Antibody Fv designs against a Streptomyces XRE family transcriptional regulator

Target sequence: MSTQRETTAEDRAHRDTAELGIPEIARFLQEQFSQRTVAYVAGIEDAKQVGRWCRGQNNPRFDSEFRLRTAFQVFRYIEECENRHVARAWMMGMNPQLEDSSPLQAIADDHFKEVMAAARSYRQGDL

Starting Fv, numbered sequentially along each chain: VH: EVQLVQSGAEVKKPGASVKVSCKASGFSSRTQAYHWVRQRPGQGLEWIGWINELFGFPMFDPKFQGKARITVDASISTAYLELSRLRSDDTAVYYCSRKVAKYWGQGTLVTVSS VL: AVVMTQTPLSLPVTLGQPASISCKSSQSRLHSSGKPYYNWFQQRPGQSPKRLIYLLSKRSSGVPDRFSGSGSGTDFTLKISRVEAEDLGVYYCWQINFLLVTFGQGTKLEIK

Predicted starting complex, target first:
Amino acid sequence: MSTQRETTAEDRAHRDTAELGIPEIARFLQEQFSQRTVAYVAGIEDAKQVGRWCRGQNNPRFDSEFRLRTAFQVFRYIEECENRHVARAWMMGMNPQLEDSSPLQAIADDHFKEVMAAARSYRQGDL
Amino acid sequence: EVQLVQSGAEVKKPGASVKVSCKASGFSSRTQAYHWVRQRPGQGLEWIGWINELFGFPMFDPKFQGKARITVDASISTAYLELSRLRSDDTAVYYCSRKVAKYWGQGTLVTVSS
Amino acid sequence: AVVMTQTPLSLPVTLGQPASISCKSSQSRLHSSGKPYYNWFQQRPGQSPKRLIYLLSKRSSGVPDRFSGSGSGTDFTLKISRVEAEDLGVYYCWQINFLLVTFGQGTKLEIK
């Protein structure tokens, strides 16, 4: 597998994320993981707020939005080379490159560089 | 101090069930996984499965699916392995492990004999 | 299912000499592009396993630098540059993917 294929896939995941509003992203993530998990990733205590985002009733703060968009982008990046079930499992699974934490936890902790590196390693086989 | 302390040895008859505990202390909130491994007498290590503490859903090696159950009680930082329909070849030392197998419990001997 | 094959299963050594243990994965790809992570463990008699190497080549804290790990594709190797008496025991390789963990059968390192 070539770096060119990974770069193209990463560009597609980024574009797909940029083309969606936060209500669509929040609904997708809630469907894959749960309202409580989306709240956790976003760094908020009130899970009902996720429902408000899903209905377009308000917008998350910048840091919450960035976490949600990162989670969506990473999900799509893995899904493209696998399938939705594998992507969901990968996002919740224990990742040795992330010190036995999950990609979702790493995103919640703002370790964006590390989670992107783990996703690239998964697709390309590099560490 | 980081520790994994397991429950004591068990003696069981075939057909019974056993529940082994693994109490964790000193781990950061980032350490989410508990892993269970067994070692039958004179044999190598066998992976049973793992559970993500945050999500609470275990994953198993196929040969333990339906035989093993893994749960976690986050309020007391304790994971459990339950084995059902025990047979003599389930006699083994059972280990818990965390942080990409950096830390291991002391092991729990489960003996299954009539 | 993935099978991890260690060679040799028994490795007699002379103290002070190098030792090398190979592990091969039968690898059917679990996903289209990723590769598994590889670990090495040591188990002395009556003790819990001890992690030596993780992420293919990184030494765990407290592991002497005479231990090194390497590999590519489905083949990887643990090397001990100079065997000491405390190194005797059984060594296991481990393949981890995000869903599954598989151990090799073990290699017993023993005195000639």

All structures and binding changes described here come from computational prediction, not from measurement.

1. With light I96V, predicted affinity rose over the starting design. In CDR-L3, isoleucine had rested against target Pro96; valine kept that contact and added target Met94. Nearby, heavy Ala33 traded Met94 for target Asp100, heavy His35 replaced heavy Lys99 in hydrogen bonding to Asp100, and heavy Asn52 bonded to target Gln105. The smaller side chain may have let both chains settle better around this loop. This design became the incumbent.

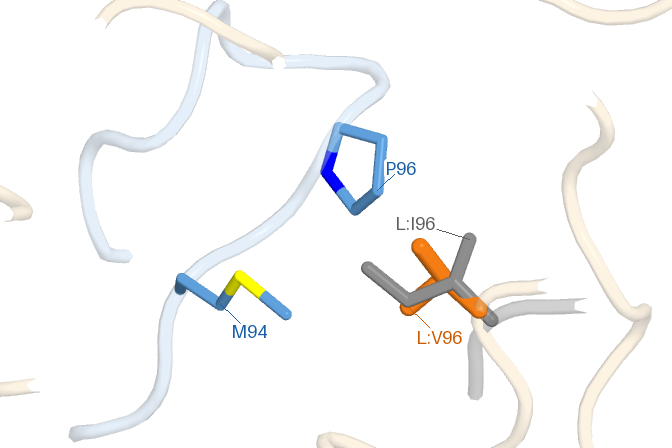
Light I96V beside target Met94 and Pro96, with the old side chain in gray, the new one in orange and target residues in blue. Each close-up shows one of several predicted models, with close polar atoms joined by dashes; the description keeps to bonds found in a majority of the models.

2. Heavy T31V/light V101I was expected to be a much weaker binder and was set aside. Heavy Thr31 in CDR-H1 had made no consistent contact, and valine only grazed target Gln105. In CDR-L3, isoleucine pressed against target Met94, which light Val101 had merely brushed. Meanwhile heavy Gln32 and Leu54 lost their interactions with Gln105, so the added contact came with a loosening elsewhere.

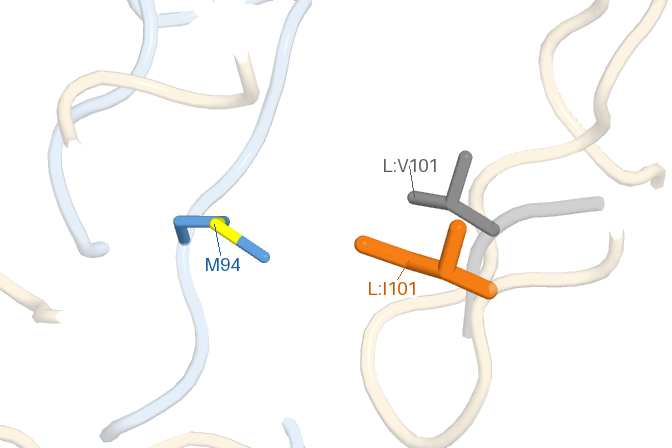
Light V101I next to target Met94.

3. Light V101I alone also made predicted affinity fall sharply, showing that it needed no help from heavy T31V to do so. Isoleucine again lay against target Met94, and heavy Phe57 gained target Met92, while light Ser33 lost its hydrogen bond to target Glu82. These changes hardly explain so large a drop, although there may be little spare room beside Met94. The incumbent stood.

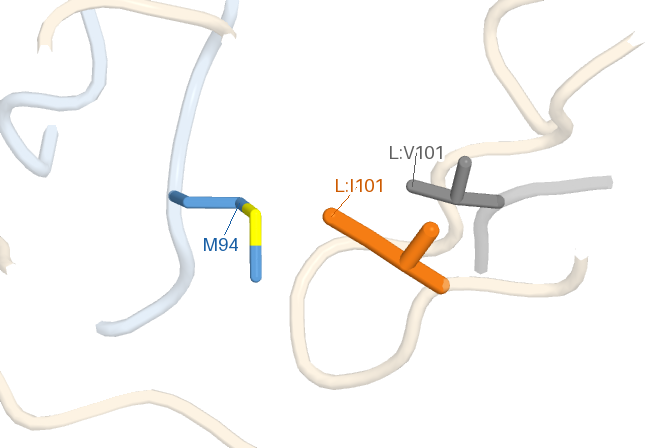
The single substitution light V101I, with target Met94.

4. For heavy K99G/light S33R, predicted affinity fell, and neither substitution was kept. Light Ser33 in CDR-L1 had hydrogen bonded to target Glu82 and touched Tyr122; arginine exchanged these for a backbone bond to target Gly125. Heavy Lys99 had only skirted target Glu99 and Asp100, but glycine removed a positive charge near these acids and may have made CDR-H3 more flexible. Heavy His35 also lost its bond to Asp100. Either substitution could have been responsible.

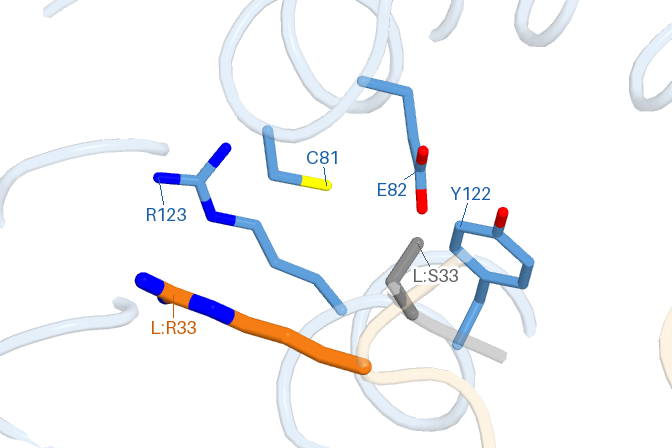
Light S33R with target Cys81, Glu82, Tyr122 and Arg123.

5. Heavy N52A/light L99I was predicted to bind far more weakly than the incumbent and was dropped. Heavy Asn52 in CDR-H2 had hydrogen bonded to target Gln105 and the Met92 backbone, which an alanine side chain cannot do. Light Leu99 in CDR-L3 had fitted against target Ala89 and Gly93, a close approach that may suit a β-branched residue poorly. The complex could not be modelled reliably, so the new contacts are unknown.

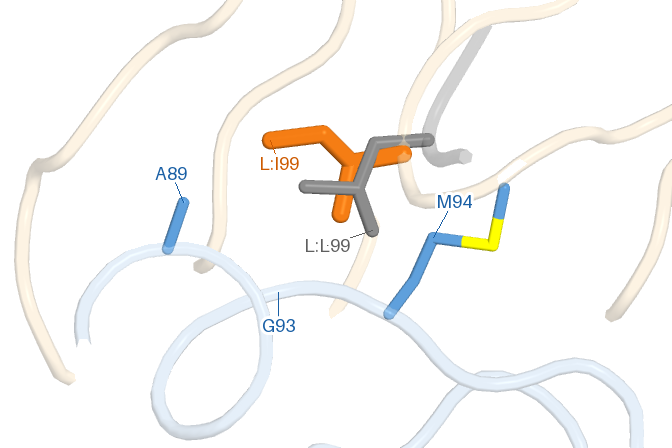
Light L99I with target Ala89, Gly93 and Met94.

6. Predicted affinity dropped steeply with heavy V100K/light Y37F, leaving the incumbent in place. Heavy Val100 in CDR-H3 had nestled against target Pro96, Glu99 and Asp100. Light Tyr37 in CDR-L1 had contacted target Pro96, Gln97 and Leu127, with a hydrogen bond to Gln97. No trustworthy binding geometry emerged. Lysine might suit the acids in charge yet fit poorly where a compact valine sat, and phenylalanine lacks tyrosine's hydrogen-bonding hydroxyl.

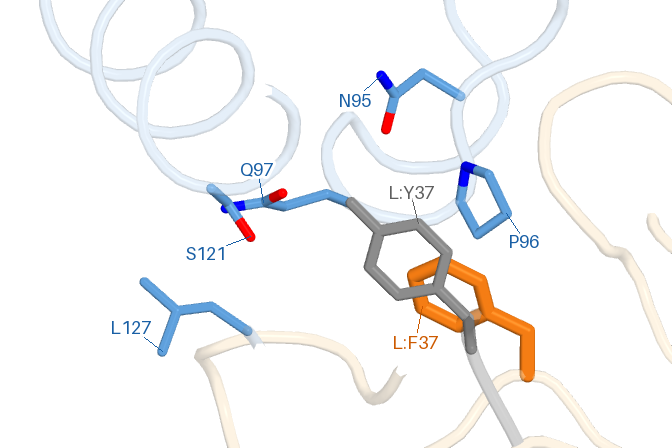
Light Y37F with target Asn95, Pro96, Gln97, Ser121 and Leu127.

7. Heavy R30T/light F98W gave a much weaker expected binder and was not retained. Heavy Arg30 in CDR-H1 had reached target Asp109 and His111, whereas threonine made only a backbone hydrogen bond to target Ser101. In CDR-L3, tryptophan met the same target residues as light Phe98: Val86, Ala89, Trp90 and Tyr122. The larger ring thus found no new partner, while heavy Asn52, Leu54 and Phe55 all let go of target Gln105.

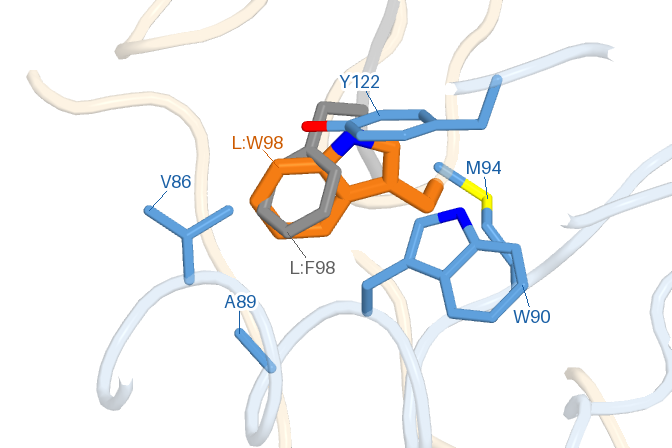
Light F98W with target Val86, Ala89, Trp90, Met94 and Tyr122, the old binder laid onto the new pose.

8. Light L55Q caused a large fall in predicted affinity, and leucine stayed. This CDR-L2 residue had covered target Pro96, but glutamine made only glancing contact with Pro96 and Gln97. A polar amide is probably a poor partner for the nonpolar proline ring. The effect extended to the other chain, where heavy Asn52, Leu54 and Phe55 again lost target Gln105.

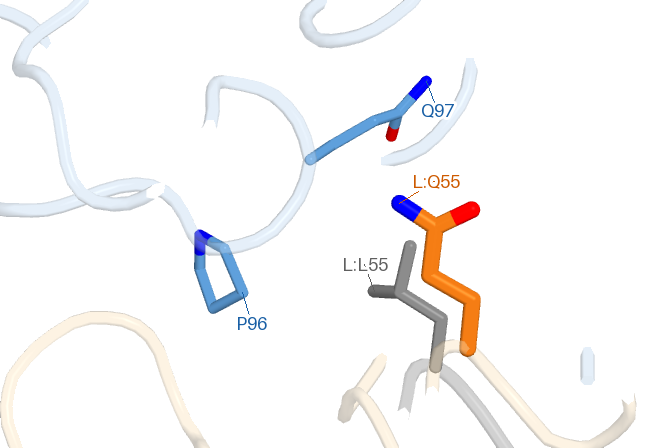
Light L55Q beside target Pro96 and Gln97.

9. Light R29W/L99Y was expected to bind much more weakly and did not displace the incumbent. Neither arginine nor tryptophan at light 29 in CDR-L1 engaged the target consistently. Tyrosine at light 99 kept leucine's contact with target Ala89 but lost Gly93, as did heavy Trp50. Light Lys35 gained interactions with target Tyr122, while heavy Asn52 and Leu54 lost Gln105. The aromatic ring may have been too bulky here, though it was not tested alone.

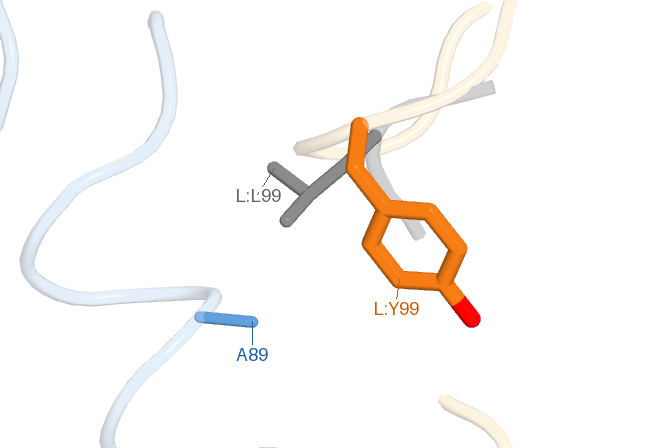
Light L99Y against target Ala89, the old binder superposed on the new pose.

10. With heavy L54A/light Y37G, predicted affinity fell a long way, and the pair was discarded. Heavy Leu54 in CDR-H2 had leaned on target Tyr40 and Gln105, and alanine held neither. Glycine at light 37 kept only a faint contact with target Pro96, giving up tyrosine's hold on Gln97 and Leu127. The Fv shifted, and heavy Ala33 and His35 lost target Asp100. Stripping side chains from both patches presumably left too little to hold it in place.

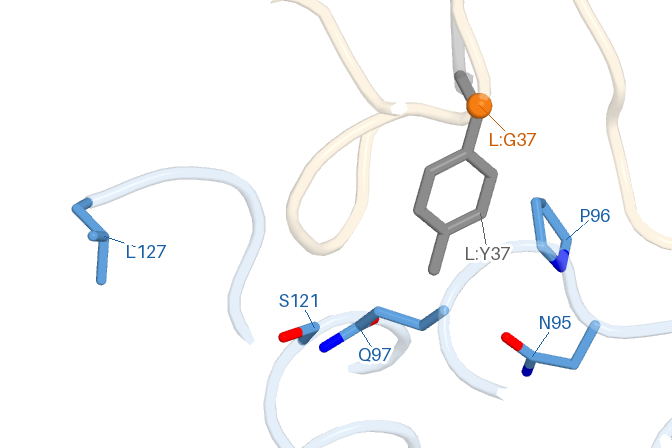
Light Y37G with target Asn95, Pro96, Gln97, Ser121 and Leu127.

11. Heavy A33I/G56D was expected to be a stronger binder and became the incumbent. In CDR-H1, alanine had touched target Asp100, and isoleucine spanned both Asp100 and Met94. Position 56 in CDR-H2 made no lasting contact as glycine or aspartate, although neighbouring heavy Phe57 gained target Ala89 and Met92. Better hydrophobic filling is a plausible explanation, but an indirect effect of the aspartate cannot be excluded. Heavy Asn52 lost its bond to target Gln105 here too, so that bond alone did not decide the outcome.

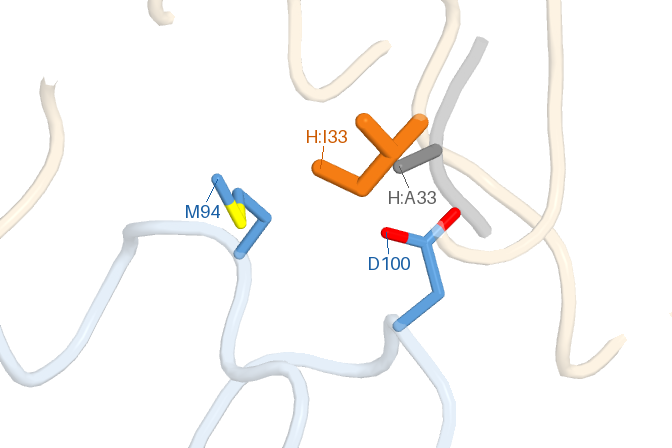
Heavy A33I with target Met94 and Asp100.

12. Predicted affinity fell with heavy R30N/light Y38P, so the incumbent was unchanged. Asparagine kept heavy Arg30's backbone hydrogen bond to target Gln105 but not its salt bridge to Asp109. Proline gave up light Tyr38's contact with target Leu127 and may have distorted CDR-L1. The binder moved, with light Leu30 picking up Leu127 and heavy Val100 losing target Pro96. The lost charge pair and the altered loop could both have contributed.

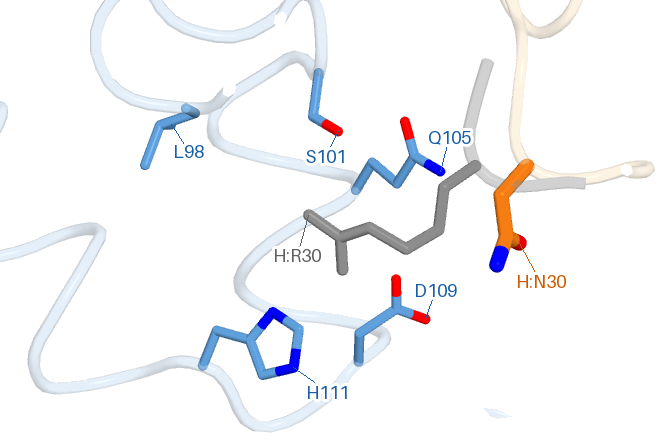
Heavy R30N with target Leu98, Ser101, Gln105, Asp109 and His111.

13. Heavy Q32S/light S33R raised predicted affinity and took over as the incumbent. In CDR-H1, serine preserved glutamine's hydrogen bond to target Gln105 with less bulk, and heavy Asn52 and Phe55 regained that residue. Light Arg33 gave up serine's backbone bond to target Glu82 but formed a salt bridge with Glu6 and lay along Cys81 and Tyr122, despite the nearby positive charge of Arg123. The same arginine had found no salt bridge in design 4, so its value may depend on the surrounding substitutions; it cannot be credited alone.

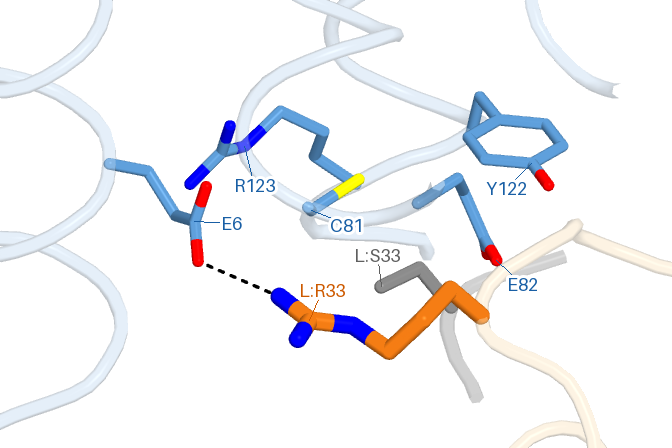
Light S33R with target Glu6, Cys81, Glu82, Tyr122 and Arg123.

14. Light R29M/F98W was predicted to be a far weaker binder and was rejected. Methionine lost light Arg29's fleeting contacts with target Tyr122, Gly125 and Leu127. Tryptophan kept phenylalanine's partners, target Val86, Trp90 and Tyr122, and added Ala89, while light Arg33 gained a salt bridge to target Glu82. These contacts do not account for the fall. Both designs carrying light Trp98 fared badly, hinting at crowding, but each had another substitution.

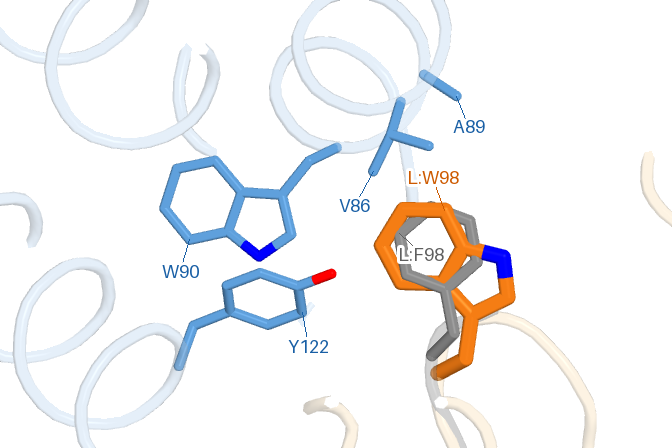
Light F98W with target Val86, Ala89, Trp90 and Tyr122.

Design 13 was the best overall, combining heavy Q32S/A33I/G56D with light S33R/I96V. Its interface was modelled with confidence, and it was expected to be a much stronger binder than the starting Fv.

Final sequence: VH: EVQLVQSGAEVKKPGASVKVSCKASGFSSRTSIYHWVRQRPGQGLEWIGWINELFDFPMFDPKFQGKARITVDASISTAYLELSRLRSDDTAVYYCSRKVAKYWGQGTLVTVSS VL: AVVMTQTPLSLPVTLGQPASISCKSSQSRLHSRGKPYYNWFQQRPGQSPKRLIYLLSKRSSGVPDRFSGSGSGTDFTLKISRVEAEDLGVYYCWQVNFLLVTFGQGTKLEIK

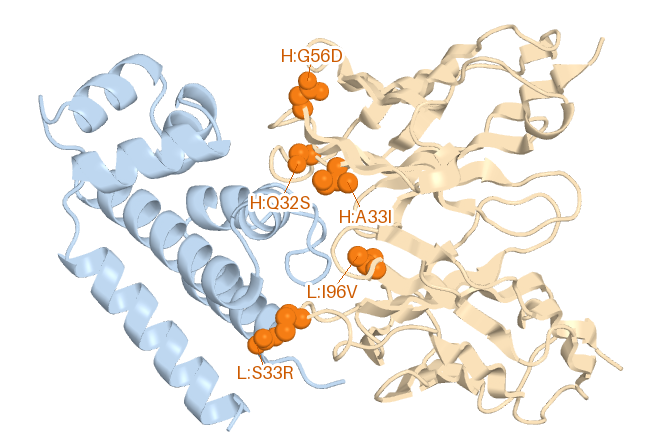
The final complex, with the target in pale blue, the binder in pale orange and side chains that differ from the start as orange spheres.

The predictions favor a closely fitted, largely nonpolar surface around the target loop from Gly93 to Asp100. Heavy Ile33 and Trp50 and light Val96 met target Met94, while heavy Val100 and light Tyr37, Leu55 and Val96 surrounded target Pro96, with the tyrosine also bonding to Gln97. On the adjoining helical surfaces, the preferred designs kept light Phe98 against target Val86, Trp90 and Tyr122, light Leu99 against Ala89, and hydrophobic heavy Leu54, Phe55 and Phe57 across Tyr40 and Met92.

Around this core, the models favor small hydrogen-bonding side chains at heavy 32 and 52 for target Gln105, and arginine at heavy 30 for target Asp109. Arginine at light 33 appears useful where it can reach target Glu6.

The clearest things to avoid, each tested alone, are a polar glutamine at light 55 and the larger isoleucine at light 101. Paired substitutions also argue, less firmly, against enlarging light 98, reshaping light 99, putting lysine at heavy 100, or trimming light 37 and heavy 30, 52, 54 or 99. Extra contact did not reliably raise predicted affinity; it appeared to help only when the rest of the interface could accommodate it.